# Side-chain swaps in a minibinder for a phage XkdN-like protein

The target is a phage XkdN-like protein, or possibly one domain of it.

Target sequence: MNMVDRLLKADVVNKLAERPEKKVKMERLSKLFGFDFIITLRAIDPERYADIQKMAVDFTNGSADNIDIYQMQTQTLLAGIADPDLKNKDLLEKFGAVLPGDIIRKLFLAGEIADLTAQITELNGYTTQEKADKAVKN

The starting design is an 86-residue minibinder: SDEMKKAIQEIAKEAKNQYGLKIESIEIGEDGKVTIKVKDKDGNKVKVTVTVEPEVAKNPAAFFKVMKMVLPVIANIVKEIKEKKN

The target's site combines an exposed strand that includes Ile67, a neighboring hydrophobic patch around Ile69 and Met72, and a helical surface stretching from Arg105 past Ala118. The binder meets it mainly with its third strand, the following loop, and its second and third helices. All structures and binding outcomes here are computational estimates, and none has been measured.

Every swap is in the binder, and each variant is built from and compared with the best design so far.

## Met69Gly and Pro72Ser

Do Met69Gly and Pro72Ser compromise predicted binding?

Result: Yes, it is compromised. Met69, in the binder's third helix, packs against target Met72, Gln73 and Thr117, while binder Pro72 only grazes the target. The variant has no reliable pose. Glycine probably leaves a cavity and loosens the helix, though serine may contribute.

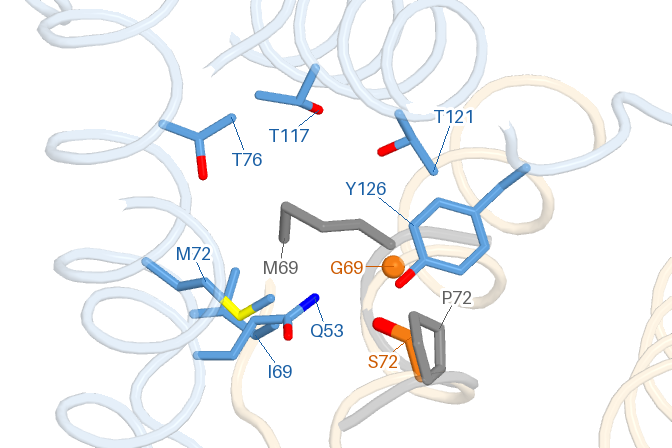
Met69Gly and Pro72Ser laid onto the earlier pose near target Met72, Thr117 and Tyr126, with old side chains gray, new ones orange and target residues blue. Here and below, any dashes link polar atoms that lie close in one sampled model; only those that persist from model to model count as bonds in the text.

## Glu53Tyr and Lys68Arg

If the binder acquires Glu53Tyr and Lys68Arg, which way does predicted binding move?

Result: Downward, most likely. The binder's loop residue Glu53 forms a salt bridge with target Arg105, which uncharged tyrosine cannot replace. Binder Lys68, in the third helix, only brushes target Thr121. The variant's placement is uncertain, so the lost charge is only a suspect.

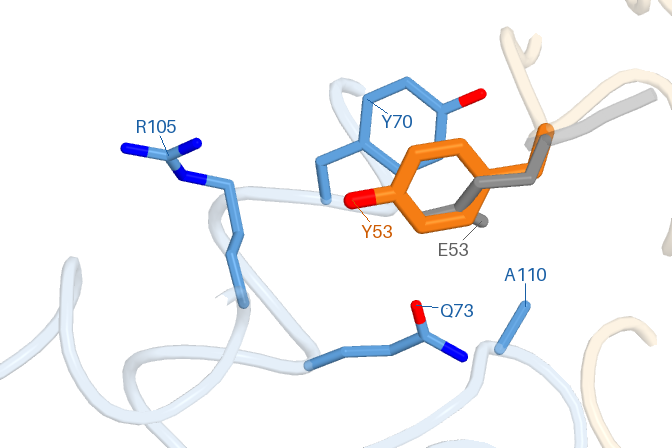
Glu53Tyr near target Arg105 and Ala110.

## Thr49Ser and Ala62Asp

Is the Thr49Ser, Ala62Asp variant predicted to be at least as good as the best design so far?

Result: Yes, it roughly matches it. In the binder's third strand, serine keeps threonine's backbone pairing with target Ile67 and adds hydrogen bonds to target Ala64, Asp65 and Asn66. Position 62, in the third helix, stays at the fringe. The extra bonds bring no clear gain, and neither swap is kept.

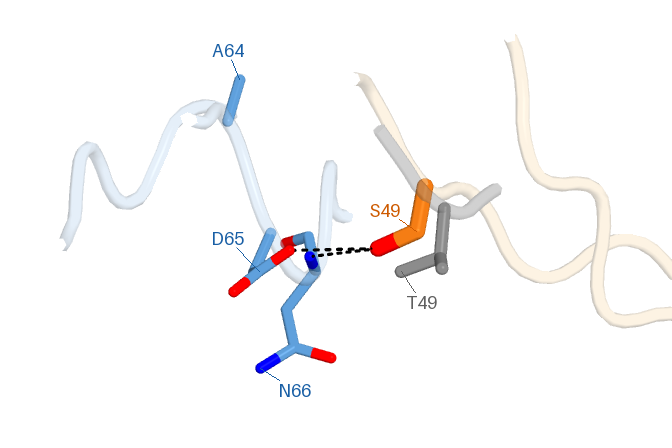
Thr49Ser beside target Ala64, Asp65 and Asn66.

## Val50Asn and Val70His

Does predicted binding rise after Val50Asn and Val70His?

Result: No, it falls sharply. Val50, in the binder's third strand, packs against target Ile67 and Ile69, and third-helix Val70 lightly touches the same pair. No dependable complex emerges, plausibly because polar groups are costly to bury against isoleucines.

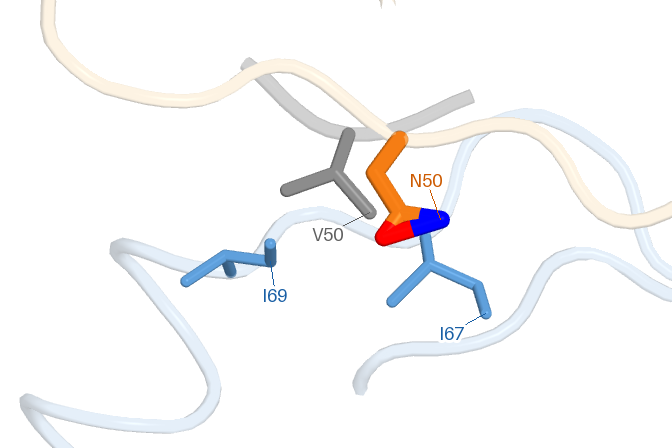
Val50Asn beside target Ile67 and Ile69.

## Lys47His and Glu53Trp

Do Lys47His and Glu53Trp leave predicted affinity intact?

Result: No, it drops. Lys47, in the binder's third strand, only skims target Ala64 and Asp65. Tryptophan, like tyrosine, removes the charge that pairs with target Arg105. That may explain the decline, but the pose is too uncertain to tell.

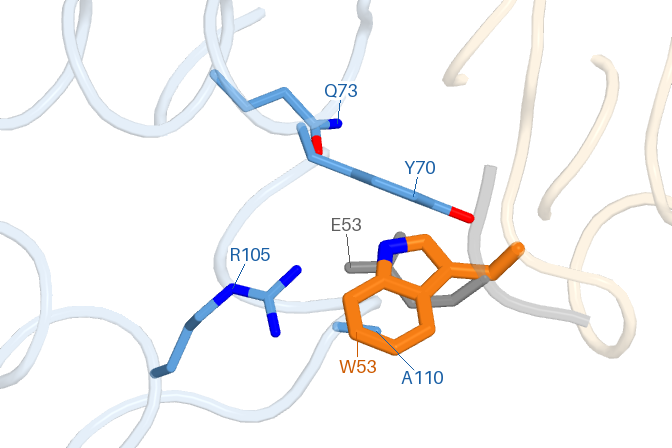
Glu53Trp near target Arg105 and Ala110.

## Phe64Thr and Val73Ile

Is predicted binding compromised by Phe64Thr and Val73Ile?

Result: Yes, it weakens. Both lie in the binder's third helix, where Phe64 has no lasting target contact and Val73 nestles against target Gln53, Ile67 and Met72. The variant does not dock convincingly. Isoleucine might crowd that spot, or losing the aromatic ring might unsettle the binder's fold.

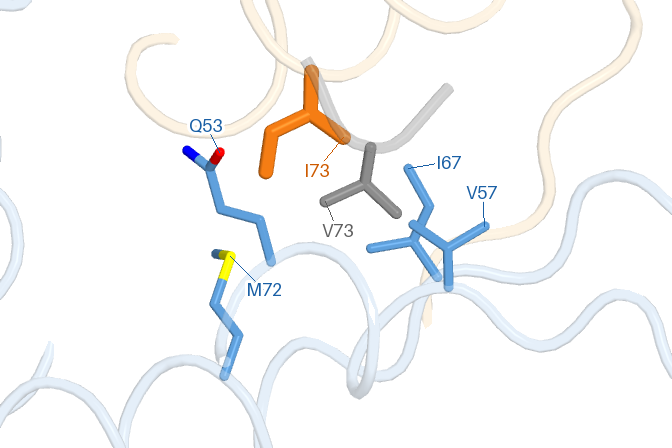
Val73Ile among target Gln53, Val57, Ile67 and Met72.

## Glu55Asn and Glu80Ala

Where would Glu55Asn and Glu80Ala take predicted binding?

Result: Most likely down. Glu55, in the binder's second helix, rests on target Ala110, and third-helix Glu80 grazes target Lys54 and Phe59. No trustworthy pose is found. Removing the acids may weaken attraction to nearby positive charges on the target.

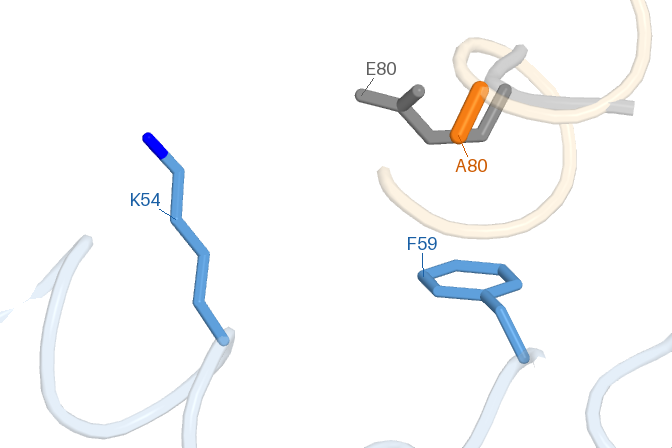
Glu80Ala near target Lys54 and Phe59.

## Lys47His and Ile81Trp

Does the Lys47His, Ile81Trp variant at least equal the best design so far in predicted binding?

Result: No, it falls short. Binder Lys47 is peripheral, and Ile81, late in the third helix, hardly reaches target Phe59. The variant's position is unresolved, and such faint contacts do not explain the loss.

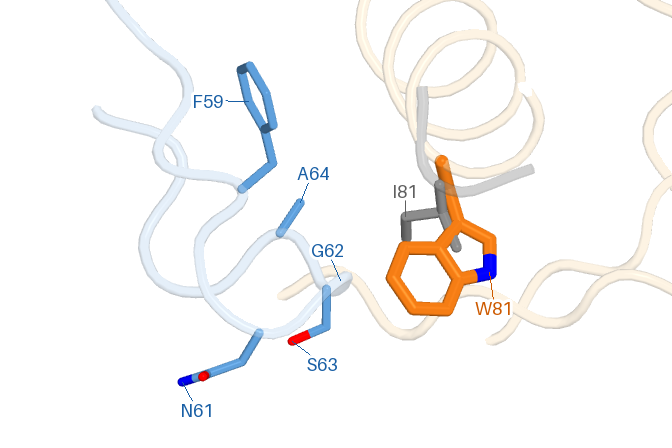
Ile81Trp near target Phe59, Gly62 and Ala64.

## Lys47Ile and Lys65Met

After Lys47Ile and Lys65Met, does predicted binding go up?

Result: No, it goes down. Lys65, in the binder's third helix, lies along target Ala114 and Ala118 and forms a salt bridge with target Asp115. Methionine offers similar length without the charge, a likely cost. However, the pose is unreliable, and every variant replacing binder Lys47 has also declined.

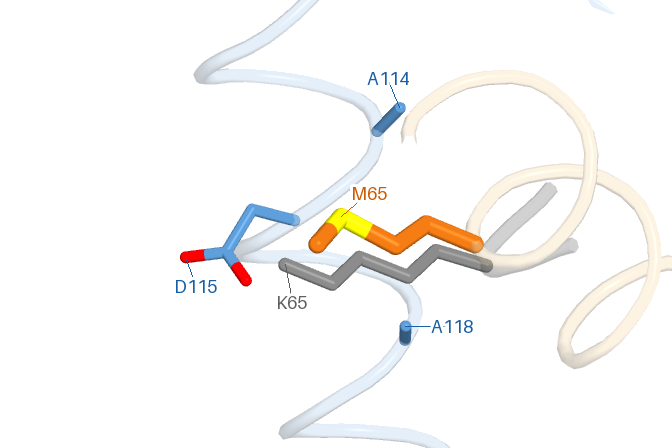
Lys65Met beside target Ala114, Asp115 and Ala118.

## Glu53Lys and Glu55Arg

Does predicted affinity stay intact with Glu53Lys and Glu55Arg?

Result: No, it decreases. Both binder glutamates rest on target Ala110, and Glu53 also pairs with target Arg105. The variant finds no convincing placement. Reversing the charges probably turns attraction to that arginine into repulsion.

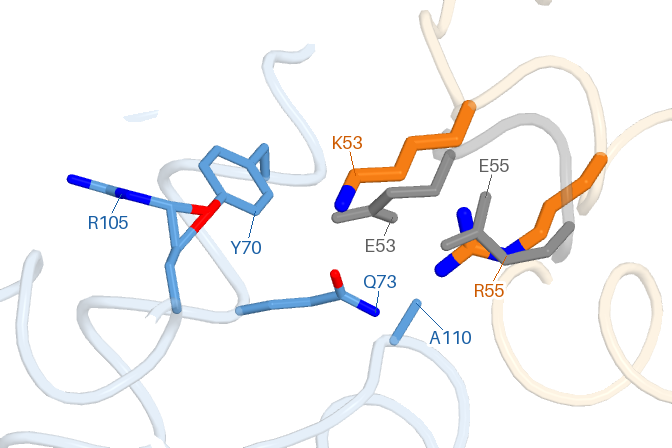
Glu53Lys and Glu55Arg near target Arg105 and Ala110.

## Val70Ala and Lys84Tyr

Do Val70Ala and Lys84Tyr harm predicted binding?

Result: Yes, it suffers. In the binder's third helix, Val70 brushes target Ile67 and Ile69, and Lys84 brushes target Phe59. The modelled complex is uncertain. Alanine may leave a gap beside the hydrophobic patch, but these light contacts settle little.

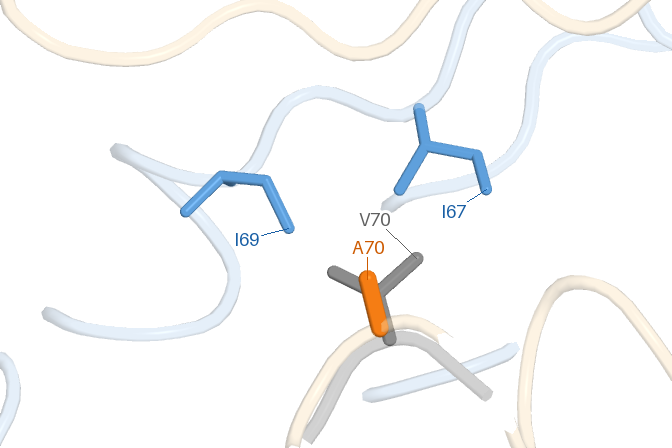
Val70Ala near target Ile67 and Ile69.

## Val50Met and Ile74Leu

With Val50Met and Ile74Leu, in which direction does predicted binding move?

Result: Upward, most likely, and by a large margin. Binder Met50 packs against target Ile67 and Ile69 as valine did, and binder Val52 and Met69 now also reach target Ile69. Third-helix Leu74, like isoleucine, only grazes target Ile67. The longer, flexible methionine may let the hydrophobic cluster settle more closely, although leucine could share the credit. Both swaps are carried forward.

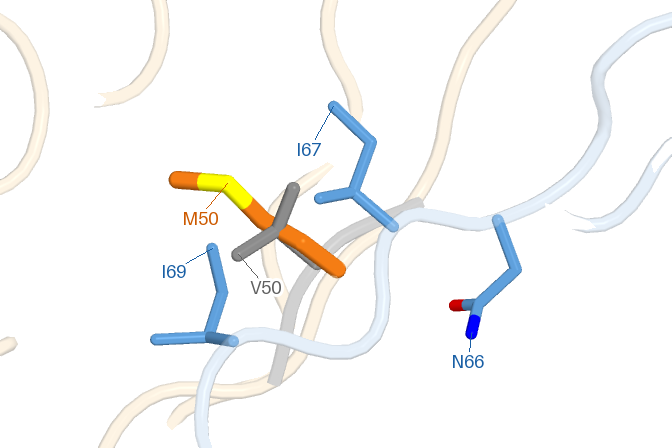
Val50Met beside target Asn66, Ile67 and Ile69.

## Glu55His and Val56Leu

Does the Glu55His, Val56Leu variant reach the predicted standard of the best design so far?

Result: No, it falls far short. In the binder's second helix, Leu56 still packs on target Ala110, but His55 loses most of glutamate's contact there. Binder Glu53 also leaves that alanine, Val52 leaves target Ile69, and Thr49 loses its hydrogen bond to target Asn66. The bulkier pair may push this part of the binder away.

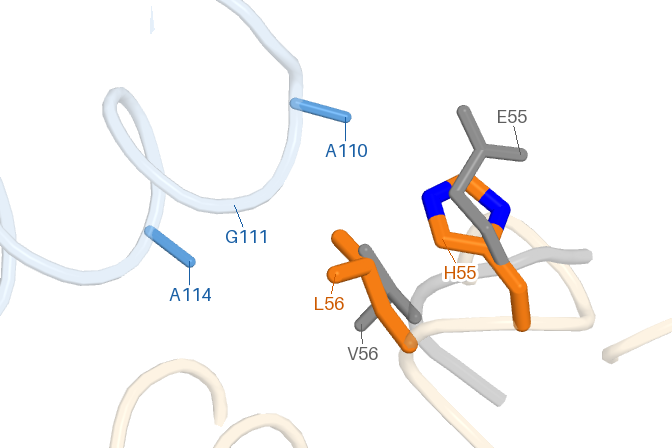
Glu55His and Val56Leu facing target Ala110, Gly111 and Ala114.

## Val52Phe and Lys65His

Do Val52Phe and Lys65His raise predicted binding?

Result: No, it falls steeply. Phenylalanine in the binder's loop keeps valine's contact with target Ile69. Binder His65 retains lysine's packing but loses the salt bridge to target Asp115, as might be expected of a shorter, mostly neutral side chain. The strand pairing also shifts, with binder Thr49 trading bonds to target Asp65 and Asn66 for one to Ala64. Either the lost charge or the larger ring could be responsible.

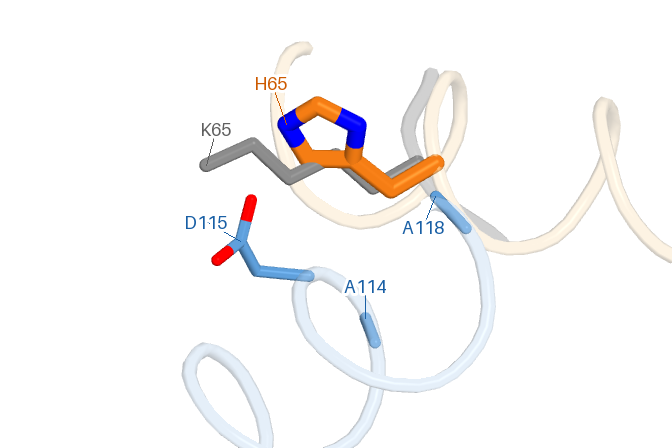
Lys65His beside target Ala114, Asp115 and Ala118.

## Ile26Leu and Ala62Asp

Do Ile26Leu and Ala62Asp leave predicted affinity unchanged?

Result: No, it increases. Position 26, in the binder's first strand, has no sustained target contact with either side chain. Binder Asp62 skims target Gly111 as well as Ala114, and binder Tyr19 regains the packing on target Tyr126 seen at the start. These contacts explain little, especially since Ala62Asp brought no gain alongside Thr49Ser. Both swaps are carried forward.

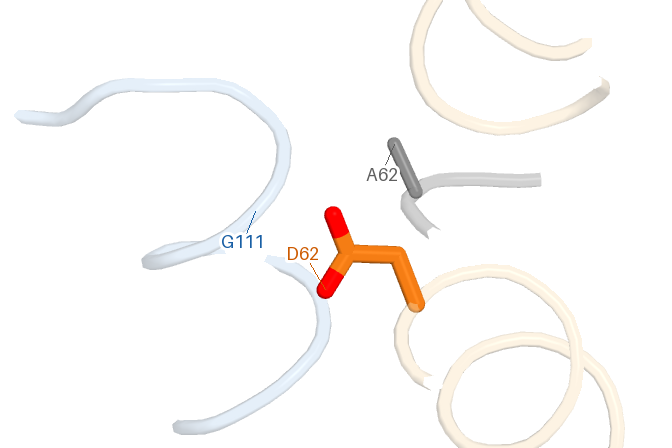
Ala62Asp near target Gly111.

## Asp62Glu and Val73Ala

Do Asp62Glu and Val73Ala compromise predicted binding?

Result: Yes, it declines. The longer binder Glu62 packs on target Gly111, while binder Ala73 keeps target Gln53 and Met72 but no longer reaches Ile67. Binder Glu80 gains a salt bridge to target Lys54, but Glu53 loses its own to Arg105, and binder Ile77 leaves target Ala64. Alanine may be too small to fill its place.

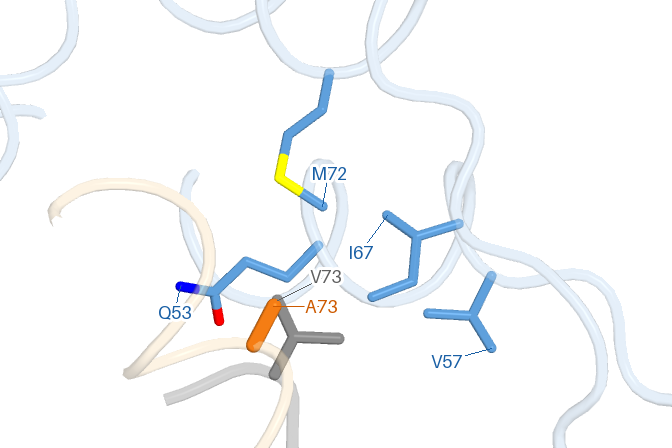
Val73Ala among target Gln53, Val57, Ile67 and Met72.

## Met50Ile and Asp62Ser

If the best design so far takes on Met50Ile and Asp62Ser, where does predicted binding go?

Result: Most likely far downward. Binder Ile50 still meets target Ile67 and Ile69, and Ser62 remains marginal. Yet binder Val48 loses target Ile67, and binder Tyr19 and Pro72 lose target Tyr126. Isoleucine branches next to the backbone and may seat the strand less well than methionine, though the serine's effect cannot be separated out.

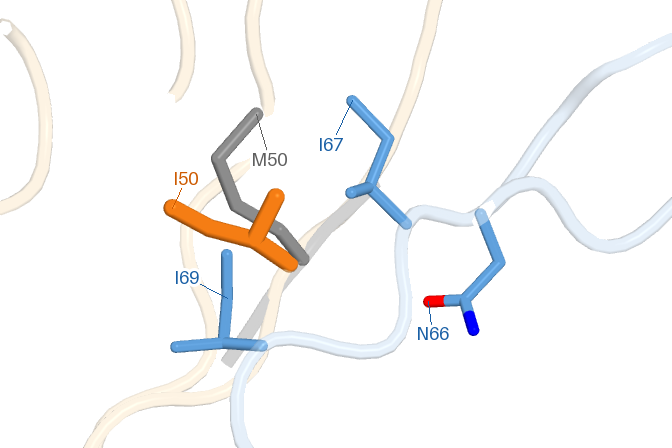
Met50Ile beside target Asn66, Ile67 and Ile69.

## Met50Val and Val73Ile

Is the Met50Val, Val73Ile variant expected to bind at least as well as the best design so far?

Result: No, it falls well short. Both positions keep their partners, but binder Val52 loses target Ile69, undoing a contact that arrived with Val50Met and Ile74Leu. Binder Thr49 also loses hydrogen bonds to target Asp65 and Asn66. Since Leu74 remains, this suggests that methionine matters, although Val73Ile has appeared in a weaker variant before.

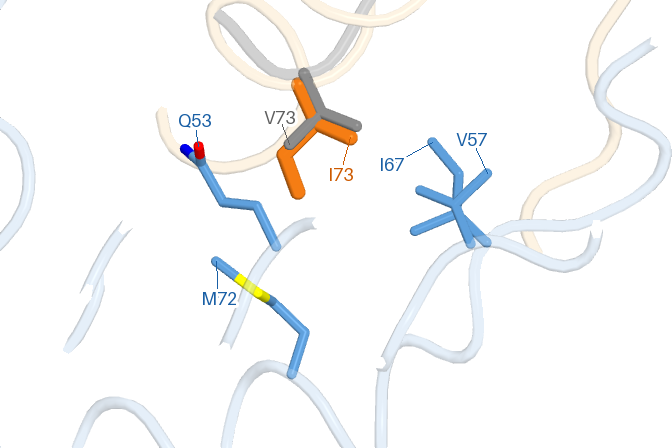
Val73Ile among target Gln53, Val57, Ile67 and Met72.

## The final design

The best design overall carries Ile26Leu, Val50Met, Ala62Asp and Ile74Leu. It has a confidently modelled interface and is predicted to bind far better than the start.

Final sequence: SDEMKKAIQEIAKEAKNQYGLKIESLEIGEDGKVTIKVKDKDGNKVKVTMTVEPEVAKNPADFFKVMKMVLPVLANIVKEIKEKKN

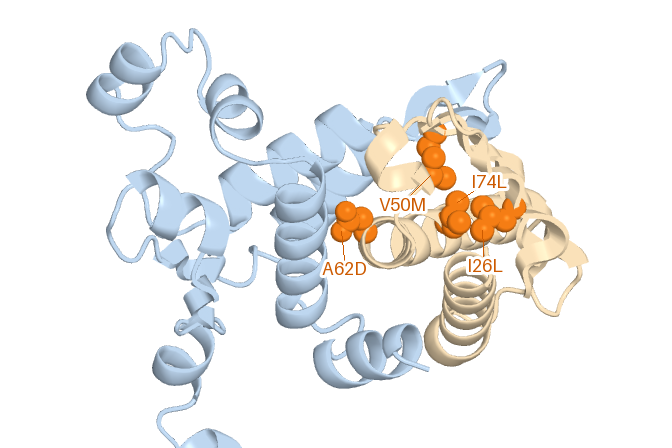
The whole final complex, with the target pale blue, the binder pale orange and side chains that differ from the start as orange spheres.

## What this target wants

The predictions favor a hydrophobic cluster around target Ile67, Ile69 and Met72. Binder position 50 does best with flexible methionine, supported by Val48, Val52, Met69 and a medium-sized Val73. Beside them, binder Thr49 pairs its backbone with the target's strand, where extra hydrogen bonds need not bring a gain.

They also favor complementary charges at the edge: an acid at binder position 53 for target Arg105, and lysine at binder position 65 for target Asp115. Binder Glu55 and Val56 suit the surface at target Ala110.

The predictions disfavor polar residues in the hydrophobic cluster, shrinking binder positions 69, 70 or 73, enlarging positions 52, 56 or 73, and removing or reversing the paired charges. Because every swap was tried with a partner, each of these preferences remains an inference.